# Changing a minibinder's side chains against prefoldin subunit 6

Target, prefoldin subunit 6 from Perkinsus: MSSHSTPLQNQYQDTVTEIQDVQERLQKLYGKVRTLTAQKSENEQVKKEFDVLEDDGVIWKLVGPIMVRQDREEAISNVEKRLEFITSDLDKTNDTVKELEEKLQKKSDELEELQQKFAAMHQGQSGPQATVN

Starting minibinder, 70 residues: MVEFEGATEEERAILAEALRRVEERMAALGDDSPSAATRIALEVSREMRAAGRMKTILVPGDEGFLDLRQ

Backbone model:
Amino acid sequence: MSSHSTPLQNQYQDTVTEIQDVQERLQKLYGKVRTLTAQKSENEQVKKEFDVLEDDGVIWKLVGPIMVRQDREEAISNVEKRLEFITSDLDKTNDTVKELEEKLQKKSDELEELQQKFAAMHQGQSGPQATVN
Amino acid sequence: MVEFEGATEEERAILAEALRRVEERMAALGDDSPSAATRIALEVSREMRAAGRMKTILVPGDEGFLDLRQ
């Protein structure tokens, strides 16, 4: 960047950089929200299948290269605990998204104000076209 | 090779067939995500239960569910 930048130009560039940083953070969090939402839906489907399983049905879980028979009540409890964890993490992530979206709007408003200051400063510098020699 | 800890010989054969179907469908889909694995495992389980072949639900391991945990 030029070392001859004015304080207003520096403030403008800083605001642009902050907006870009917030946008990058938001994109990562949107990805996390999508993944958590999919995992929540996945676990809800598992719980639903446990609910309709016949009384003598069994649950087998893949643990590495081994399928292991699961205690039915423990399997249900584990899915419920997992859903609580995912839901809590999703709620926290959504709260952070909301905070960053509000910050993005605030920084965008600041950028608009800076653009208006640039327009006002250069408006007074416009000379009459008739002064050309 | 997948092993079925504590399974009878008959259980092993049926579970192995269910897992084979899961692997084939995941390969055909081209999606090896934990979400796809869980959905397909539940579908295969449901189909084999409806056909009277087994009374089992297959679920993926915790690693598929824990990738996003702390």

The site combined target strands, carrying Trp60, Leu62 and Met67, with helices carrying Glu49, Phe50 and Arg82. In the starting model, both binder strands made backbone hydrogen bonds to the target strands, and the binder's second helix lay beside target Glu49.

All structures and outcomes were computed rather than measured, with binding judged by how a structure prediction model scored each interface. Each candidate was made by changing the parent sequence, meaning the best binder so far, and was compared with it.

## The binder helices and neighbouring strands

The first candidate had glutamine in place of Arg49 and phenylalanine in place of Leu58, and predicted affinity decreased. Binder Arg49 had formed a salt bridge with target Glu49, while Leu58 had rested against target Met67. The new complex could not be modelled reliably, so the lost charge and the bulkier strand residue were only possible causes.

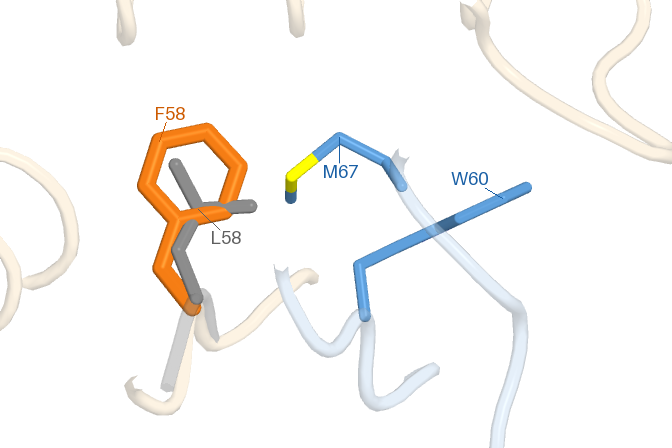
Phenylalanine (orange) in place of binder Leu58 (gray), with target Trp60 and Met67 in blue. In every panel, a dashed line is a polar contact in that particular model; a bond that most other predictions lack is treated as absent in the text.

Phenylalanine in place of Leu15, with isoleucine in place of Phe65, was predicted to weaken binding. Leu15 had touched target Trp60, and Phe65 had lain against target Asn43 and Arg82. Both positions stayed hydrophobic, suggesting that shape mattered, although the candidate's placement was too uncertain to show how.

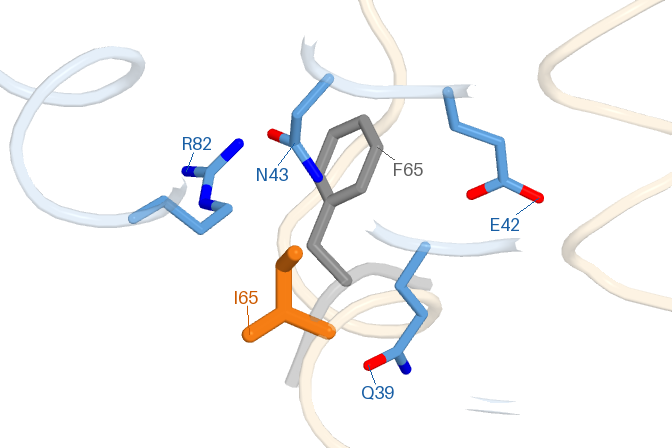
Isoleucine in place of binder Phe65, with target Gln39, Glu42, Asn43 and Arg82.

With leucine in place of Arg46 and alanine in place of Arg49, the modelled interaction got much weaker. Both arginines had formed salt bridges with target Glu49, which neither replacement could do. No dependable structure emerged, but leaving that carboxylate without its positive partners was a likely cause.

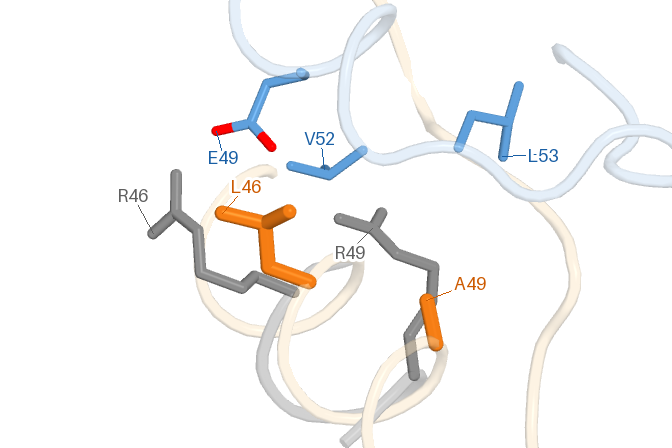
Leucine and alanine in place of binder Arg46 and Arg49, with target Glu49, Val52 and Leu53.

A candidate with aspartate in place of Glu3 and phenylalanine in place of Leu15 was far inferior by the score. Glu3 had bonded through its backbone to target Pro65 and Met67; the new contacts were uncertain. Phe15 had now featured in two losses, perhaps by crowding target Trp60, but aspartate, a poor strand former, could also have contributed.

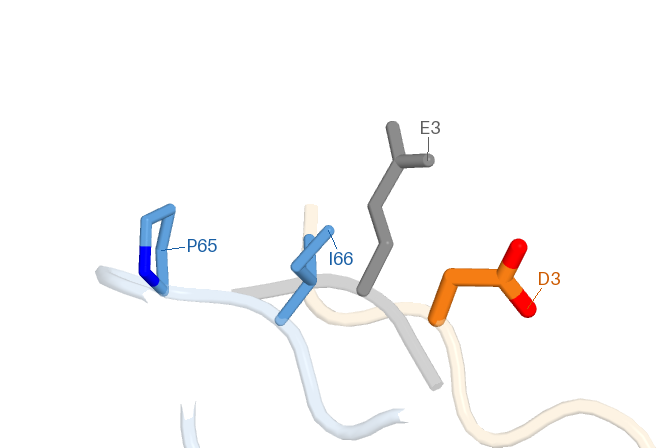
Aspartate in place of binder Glu3, with target Pro65 and Ile66.

## The rim of the interface

Arginine in place of Gly61 and lysine in place of Leu68 left predicted affinity about the same, and neither was kept. Gly61's backbone hydrogen bond to target Leu62 gave way to packing between Arg61 and that residue. Leu68 had touched target Gln39, whereas Lys68 found no lasting partner. The old contacts were apparently dispensable, or their loss was offset.

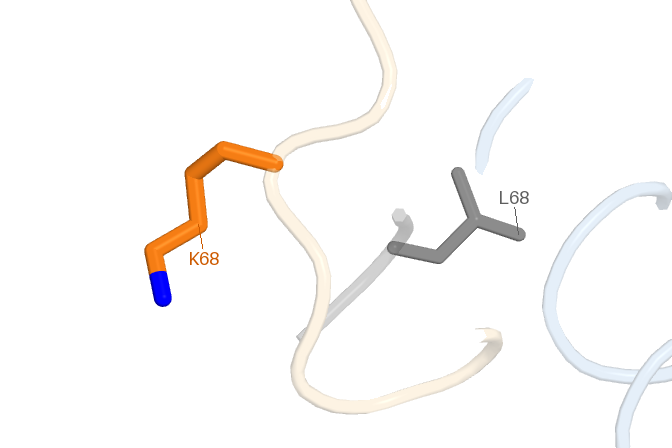
Lysine in place of binder Leu68, with the old binder overlaid on the new pose and no target residue close enough to draw.

Alanine in place of Glu43 was predicted to diminish binding. Neither residue made a consistent contact with the target from this spot in the second helix, so the contacts did not explain the loss.

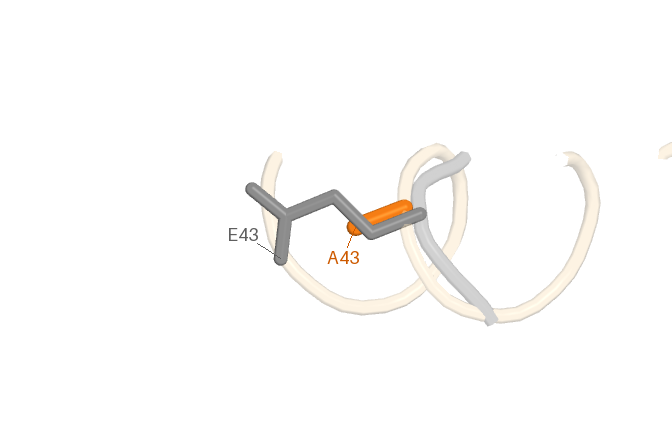
Alanine in place of binder Glu43, with no target residue close enough to draw.

## Around target Trp60 and Met67

With asparagine in place of Ala7, predicted affinity decreased. This loop alanine had set its methyl group against target Trp60. Asparagine could not be positioned with confidence, but a larger, polar side chain plausibly fitted less well beside the indole ring.

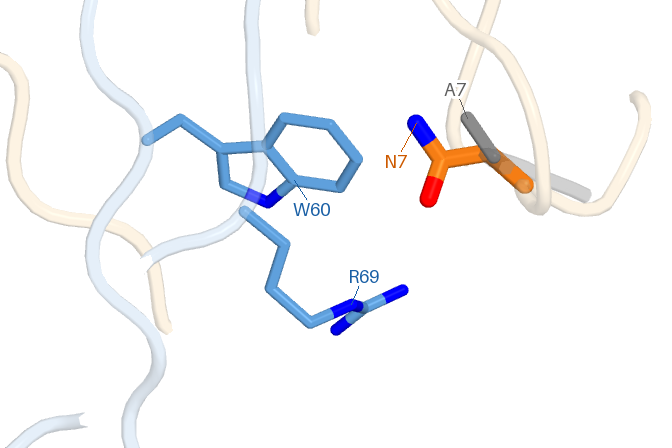
Asparagine in place of binder Ala7, overlaid on the earlier pose, with target Trp60 and Arg69.

Tyrosine in place of Phe4 was predicted to boost binding. Both rings lay against target Met67, whose flexible, sulfur-containing side chain suits aromatic partners. The added hydroxyl made no identified bond to the target, leaving the reason for the gain unclear. This candidate became the parent sequence.

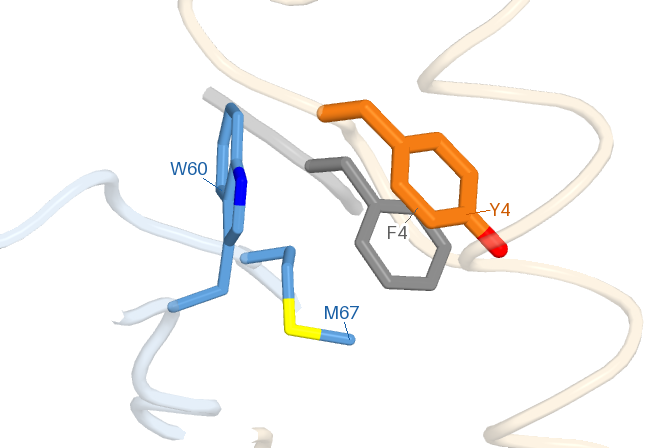
Tyrosine in place of binder Phe4, with target Trp60 and Met67.

Glycine in place of Val2 and phenylalanine in place of Glu11 made the modelled interaction much weaker. Val2 had only grazed target Leu62, Pro65 and Met67, while Glu11 had formed a salt bridge with target Arg69. No trustworthy arrangement was found. Losing the charge pair may have hurt, as may glycine's flexibility just before the first strand.

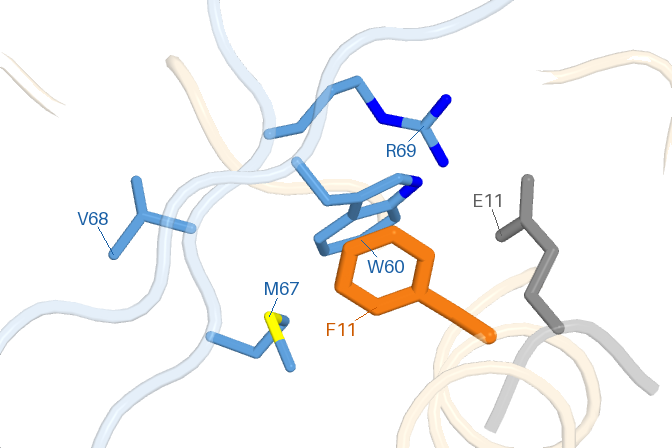
Phenylalanine in place of binder Glu11, overlaid on the earlier pose, with target Trp60, Met67, Val68 and Arg69.

## Charge pairs and strand edges

Glutamate in place of Asp62 was about level by the score and was not carried forward. Aspartate had formed salt bridges with target Lys61 and Arg82, whereas the longer glutamate merely brushed Lys61. Those bridges seemed to add little, as is common for charge pairs that compete with water.

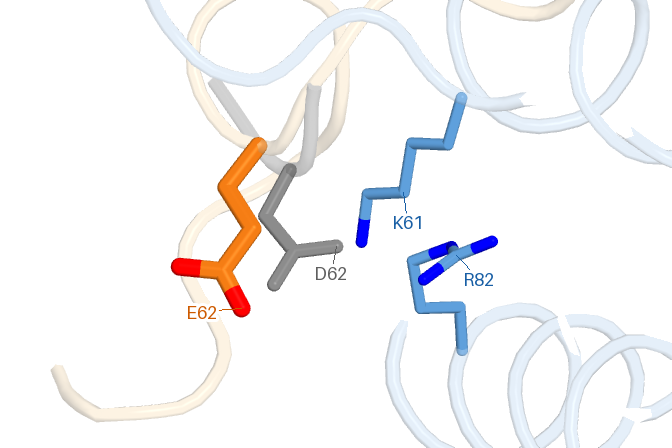
Glutamate in place of binder Asp62, with target Lys61 and Arg82.

Next came phenylalanine in place of Tyr4, phenylalanine in place of Arg46 and methionine in place of Leu66, and predicted affinity decreased sharply. The original residues had met target Met67, Glu49 and Ile86, respectively; their replacements could not be located reliably. Undoing the tyrosine gain probably cost something, and removing a salt bridge to Glu49 may have added to it.

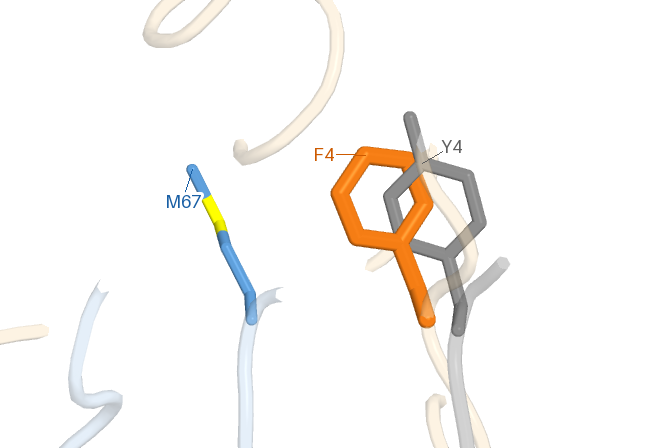
Phenylalanine in place of binder Tyr4, with target Met67.

Alanine in place of Val2, serine in place of Glu3 and glutamate in place of Tyr4 were predicted to weaken binding greatly. This stretch had run alongside target Pro65 and Met67, and its new position was unresolved. Exchanging the ring beside Met67 for a carboxylate was a plausible cause, though the changes together may also have destabilized the strand.

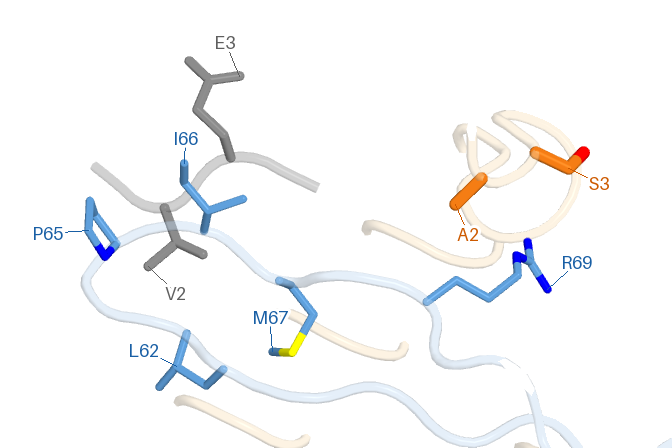
Alanine and serine in place of binder Val2 and Glu3, overlaid on the earlier pose, with target Leu62, Pro65, Ile66, Met67 and Arg69.

A candidate carrying tyrosine in place of Glu5, tyrosine in place of Lys55 and glutamine in place of Val59 was far inferior by the score. Glu5 had paired its backbone with target Met67. Lys55 had formed salt bridges with target Glu54 and Asp56, and Val59 had nestled against target Phe50 and Lys61, each also making backbone bonds. Without a credible new structure, lost charge pairing and lost hydrophobic packing both remained possible explanations.

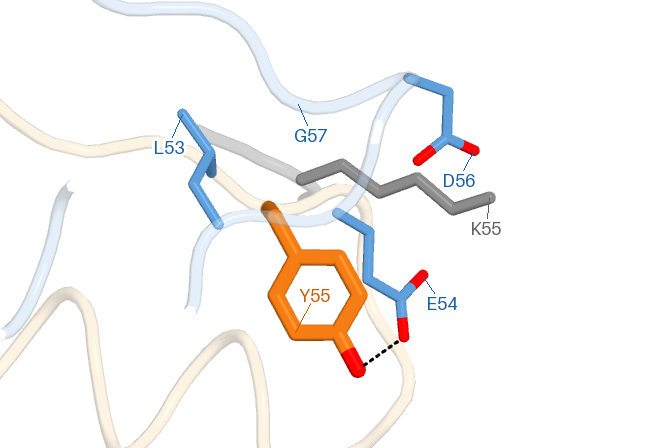
Tyrosine in place of binder Lys55, with target Leu53, Glu54, Asp56 and Gly57.

With glutamine in place of Arg46, tyrosine in place of Asp62 and aspartate in place of Phe65, the modelled interaction got far weaker. Arg46 had paired with target Glu49, Asp62 with target Lys61 and Arg82, and Phe65 had leaned on that same arginine. The resulting geometry was uncertain. Every candidate lacking Arg46 had fared badly, which pointed to its salt bridge, although it was never changed alone.

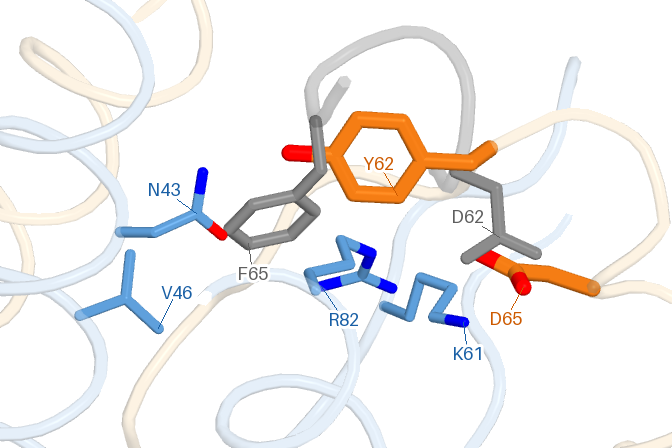
Tyrosine and aspartate in place of binder Asp62 and Phe65, overlaid on the earlier pose, with target Asn43, Val46, Lys61 and Arg82.

## The first binder strand and its flanks

Arginine in place of Glu3 and leucine in place of Glu5 were predicted to strengthen binding. Arg3 kept the backbone hydrogen bonds to target Pro65 and Met67, and Leu5 kept the pairing with Met67. Such bonds can survive large changes in side chain chemistry, but being unchanged, they did not explain the gain. Leucine may have better suited this hydrophobic target strand. Both changes entered the parent sequence.

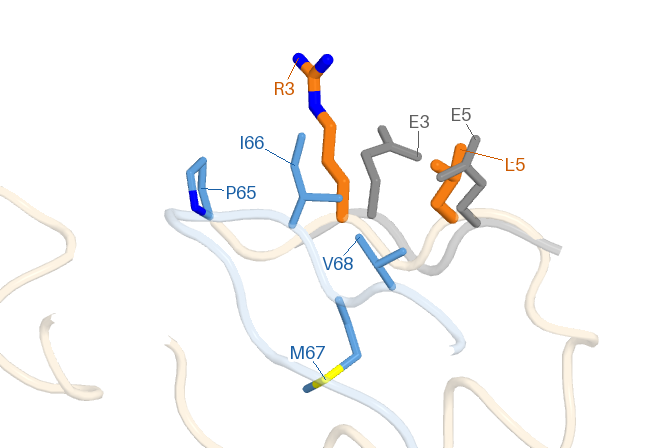
Arginine and leucine in place of binder Glu3 and Glu5, with target Pro65, Ile66, Met67 and Val68.

With leucine in place of Val2 and valine in place of Ala7, predicted affinity decreased steeply. Val2 had skimmed target Leu62, Pro65 and Met67, and Ala7 had sat against target Trp60. The model gave no firm placement afterwards. Taken with the asparagine result, this suggested little spare room at position 7, though Leu2 could have shared the blame.

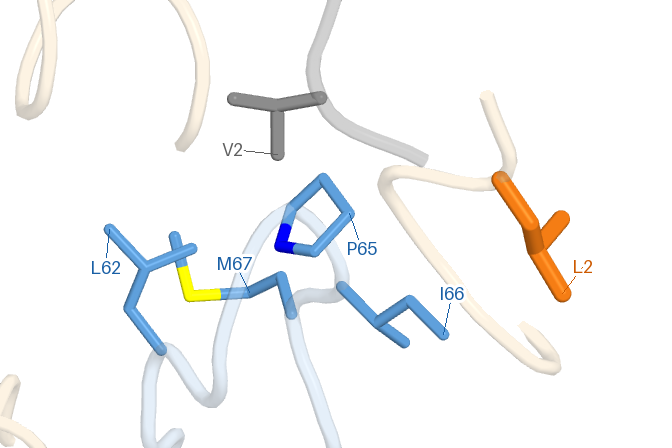
Leucine in place of binder Val2, overlaid on the earlier pose, with target Leu62, Pro65, Ile66 and Met67.

## The second binder strand and the segment beyond

The candidate with alanine in place of Thr56, glutamate in place of Asp62 and glutamine in place of Phe65 was superior by the score. Thr56 had pressed against target Trp60, whereas Ala56 lightly touched target Leu53, Val58 and Trp60. Asp62 by now only grazed target Lys61, and Glu62 grazed target Arg82 instead. Neither residue at position 65 held a persistent contact at this stage. These contacts offered no clear reason for the gain, and all three changes were carried forward.

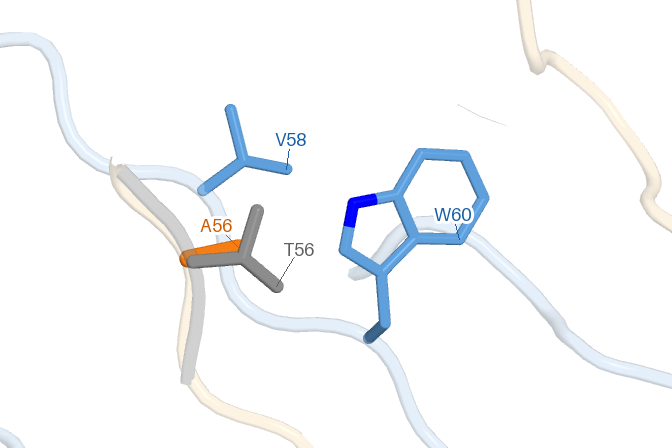
Alanine in place of binder Thr56, with target Val58 and Trp60.

With valine in place of Ile57 and histidine in place of Glu62, the modelled interaction got stronger. Val57 kept the backbone bonds to target Val58 and Trp60 and the packing against target Phe50 and Leu53, while exchanging contact with target Glu49 for Ile59. His62 replaced a faint contact with target Arg82 by a hydrogen bond to target Glu42, an acid that glutamate would tend to repel. Binder Arg49 and Ala56 also gained packing against target Leu53 and Val58, respectively. A closer fit, the new bond or both may have helped, and both changes were kept.

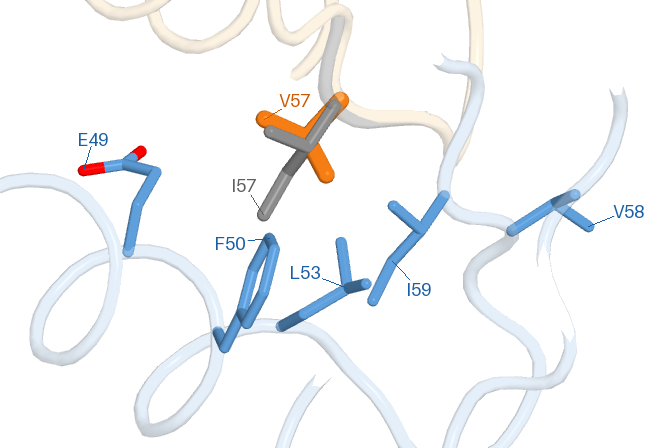
Valine in place of binder Ile57, with target Glu49, Phe50, Leu53, Val58 and Ile59.

## The whole interface

That candidate was the best overall and far superior to the start by the score. Its interface was confidently predicted, and it carried Arg3, Tyr4, Leu5, Ala56, Val57, His62 and Gln65.

Final sequence: MVRYLGATEEERAILAEALRRVEERMAALGDDSPSAATRIALEVSREMRAAGRMKAVLVPGHEGQLDLRQ

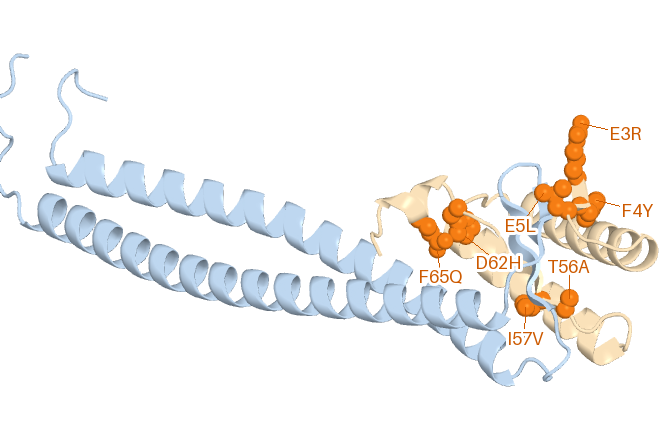
The final complex, with the target pale blue, the binder pale orange and side chains that differ from the start as orange spheres.

The predictions favored a binder that paired its backbone with the target strands, through positions 3 and 5 on one side and 55, 57, 59 and 61 on the other. Around those bonds they favored largely hydrophobic packing: tyrosine at 4 and leucine at 58 against target Met67, leucine at 5 against target Ile66, and valines at 57 and 59 against target Phe50. Target Trp60 was best served by a small alanine at 7 and an aliphatic leucine at 15.

The favored charges were arginines at 46 and 49 for target Glu49, lysine at 55 for target Asp56, and glutamate at 11 for target Arg69. Positions 62 and 65 were more adaptable, ending as polar residues hydrogen-bonded to target Glu42. The predictions argued against enlarging position 7, replacing binder Glu43, removing the ring at 4, making 59 polar or giving up the favored charges. Since most changes came in groups, the firmest lessons were those tested alone: tyrosine over phenylalanine at 4, alanine over asparagine at 7, and glutamate over alanine at 43.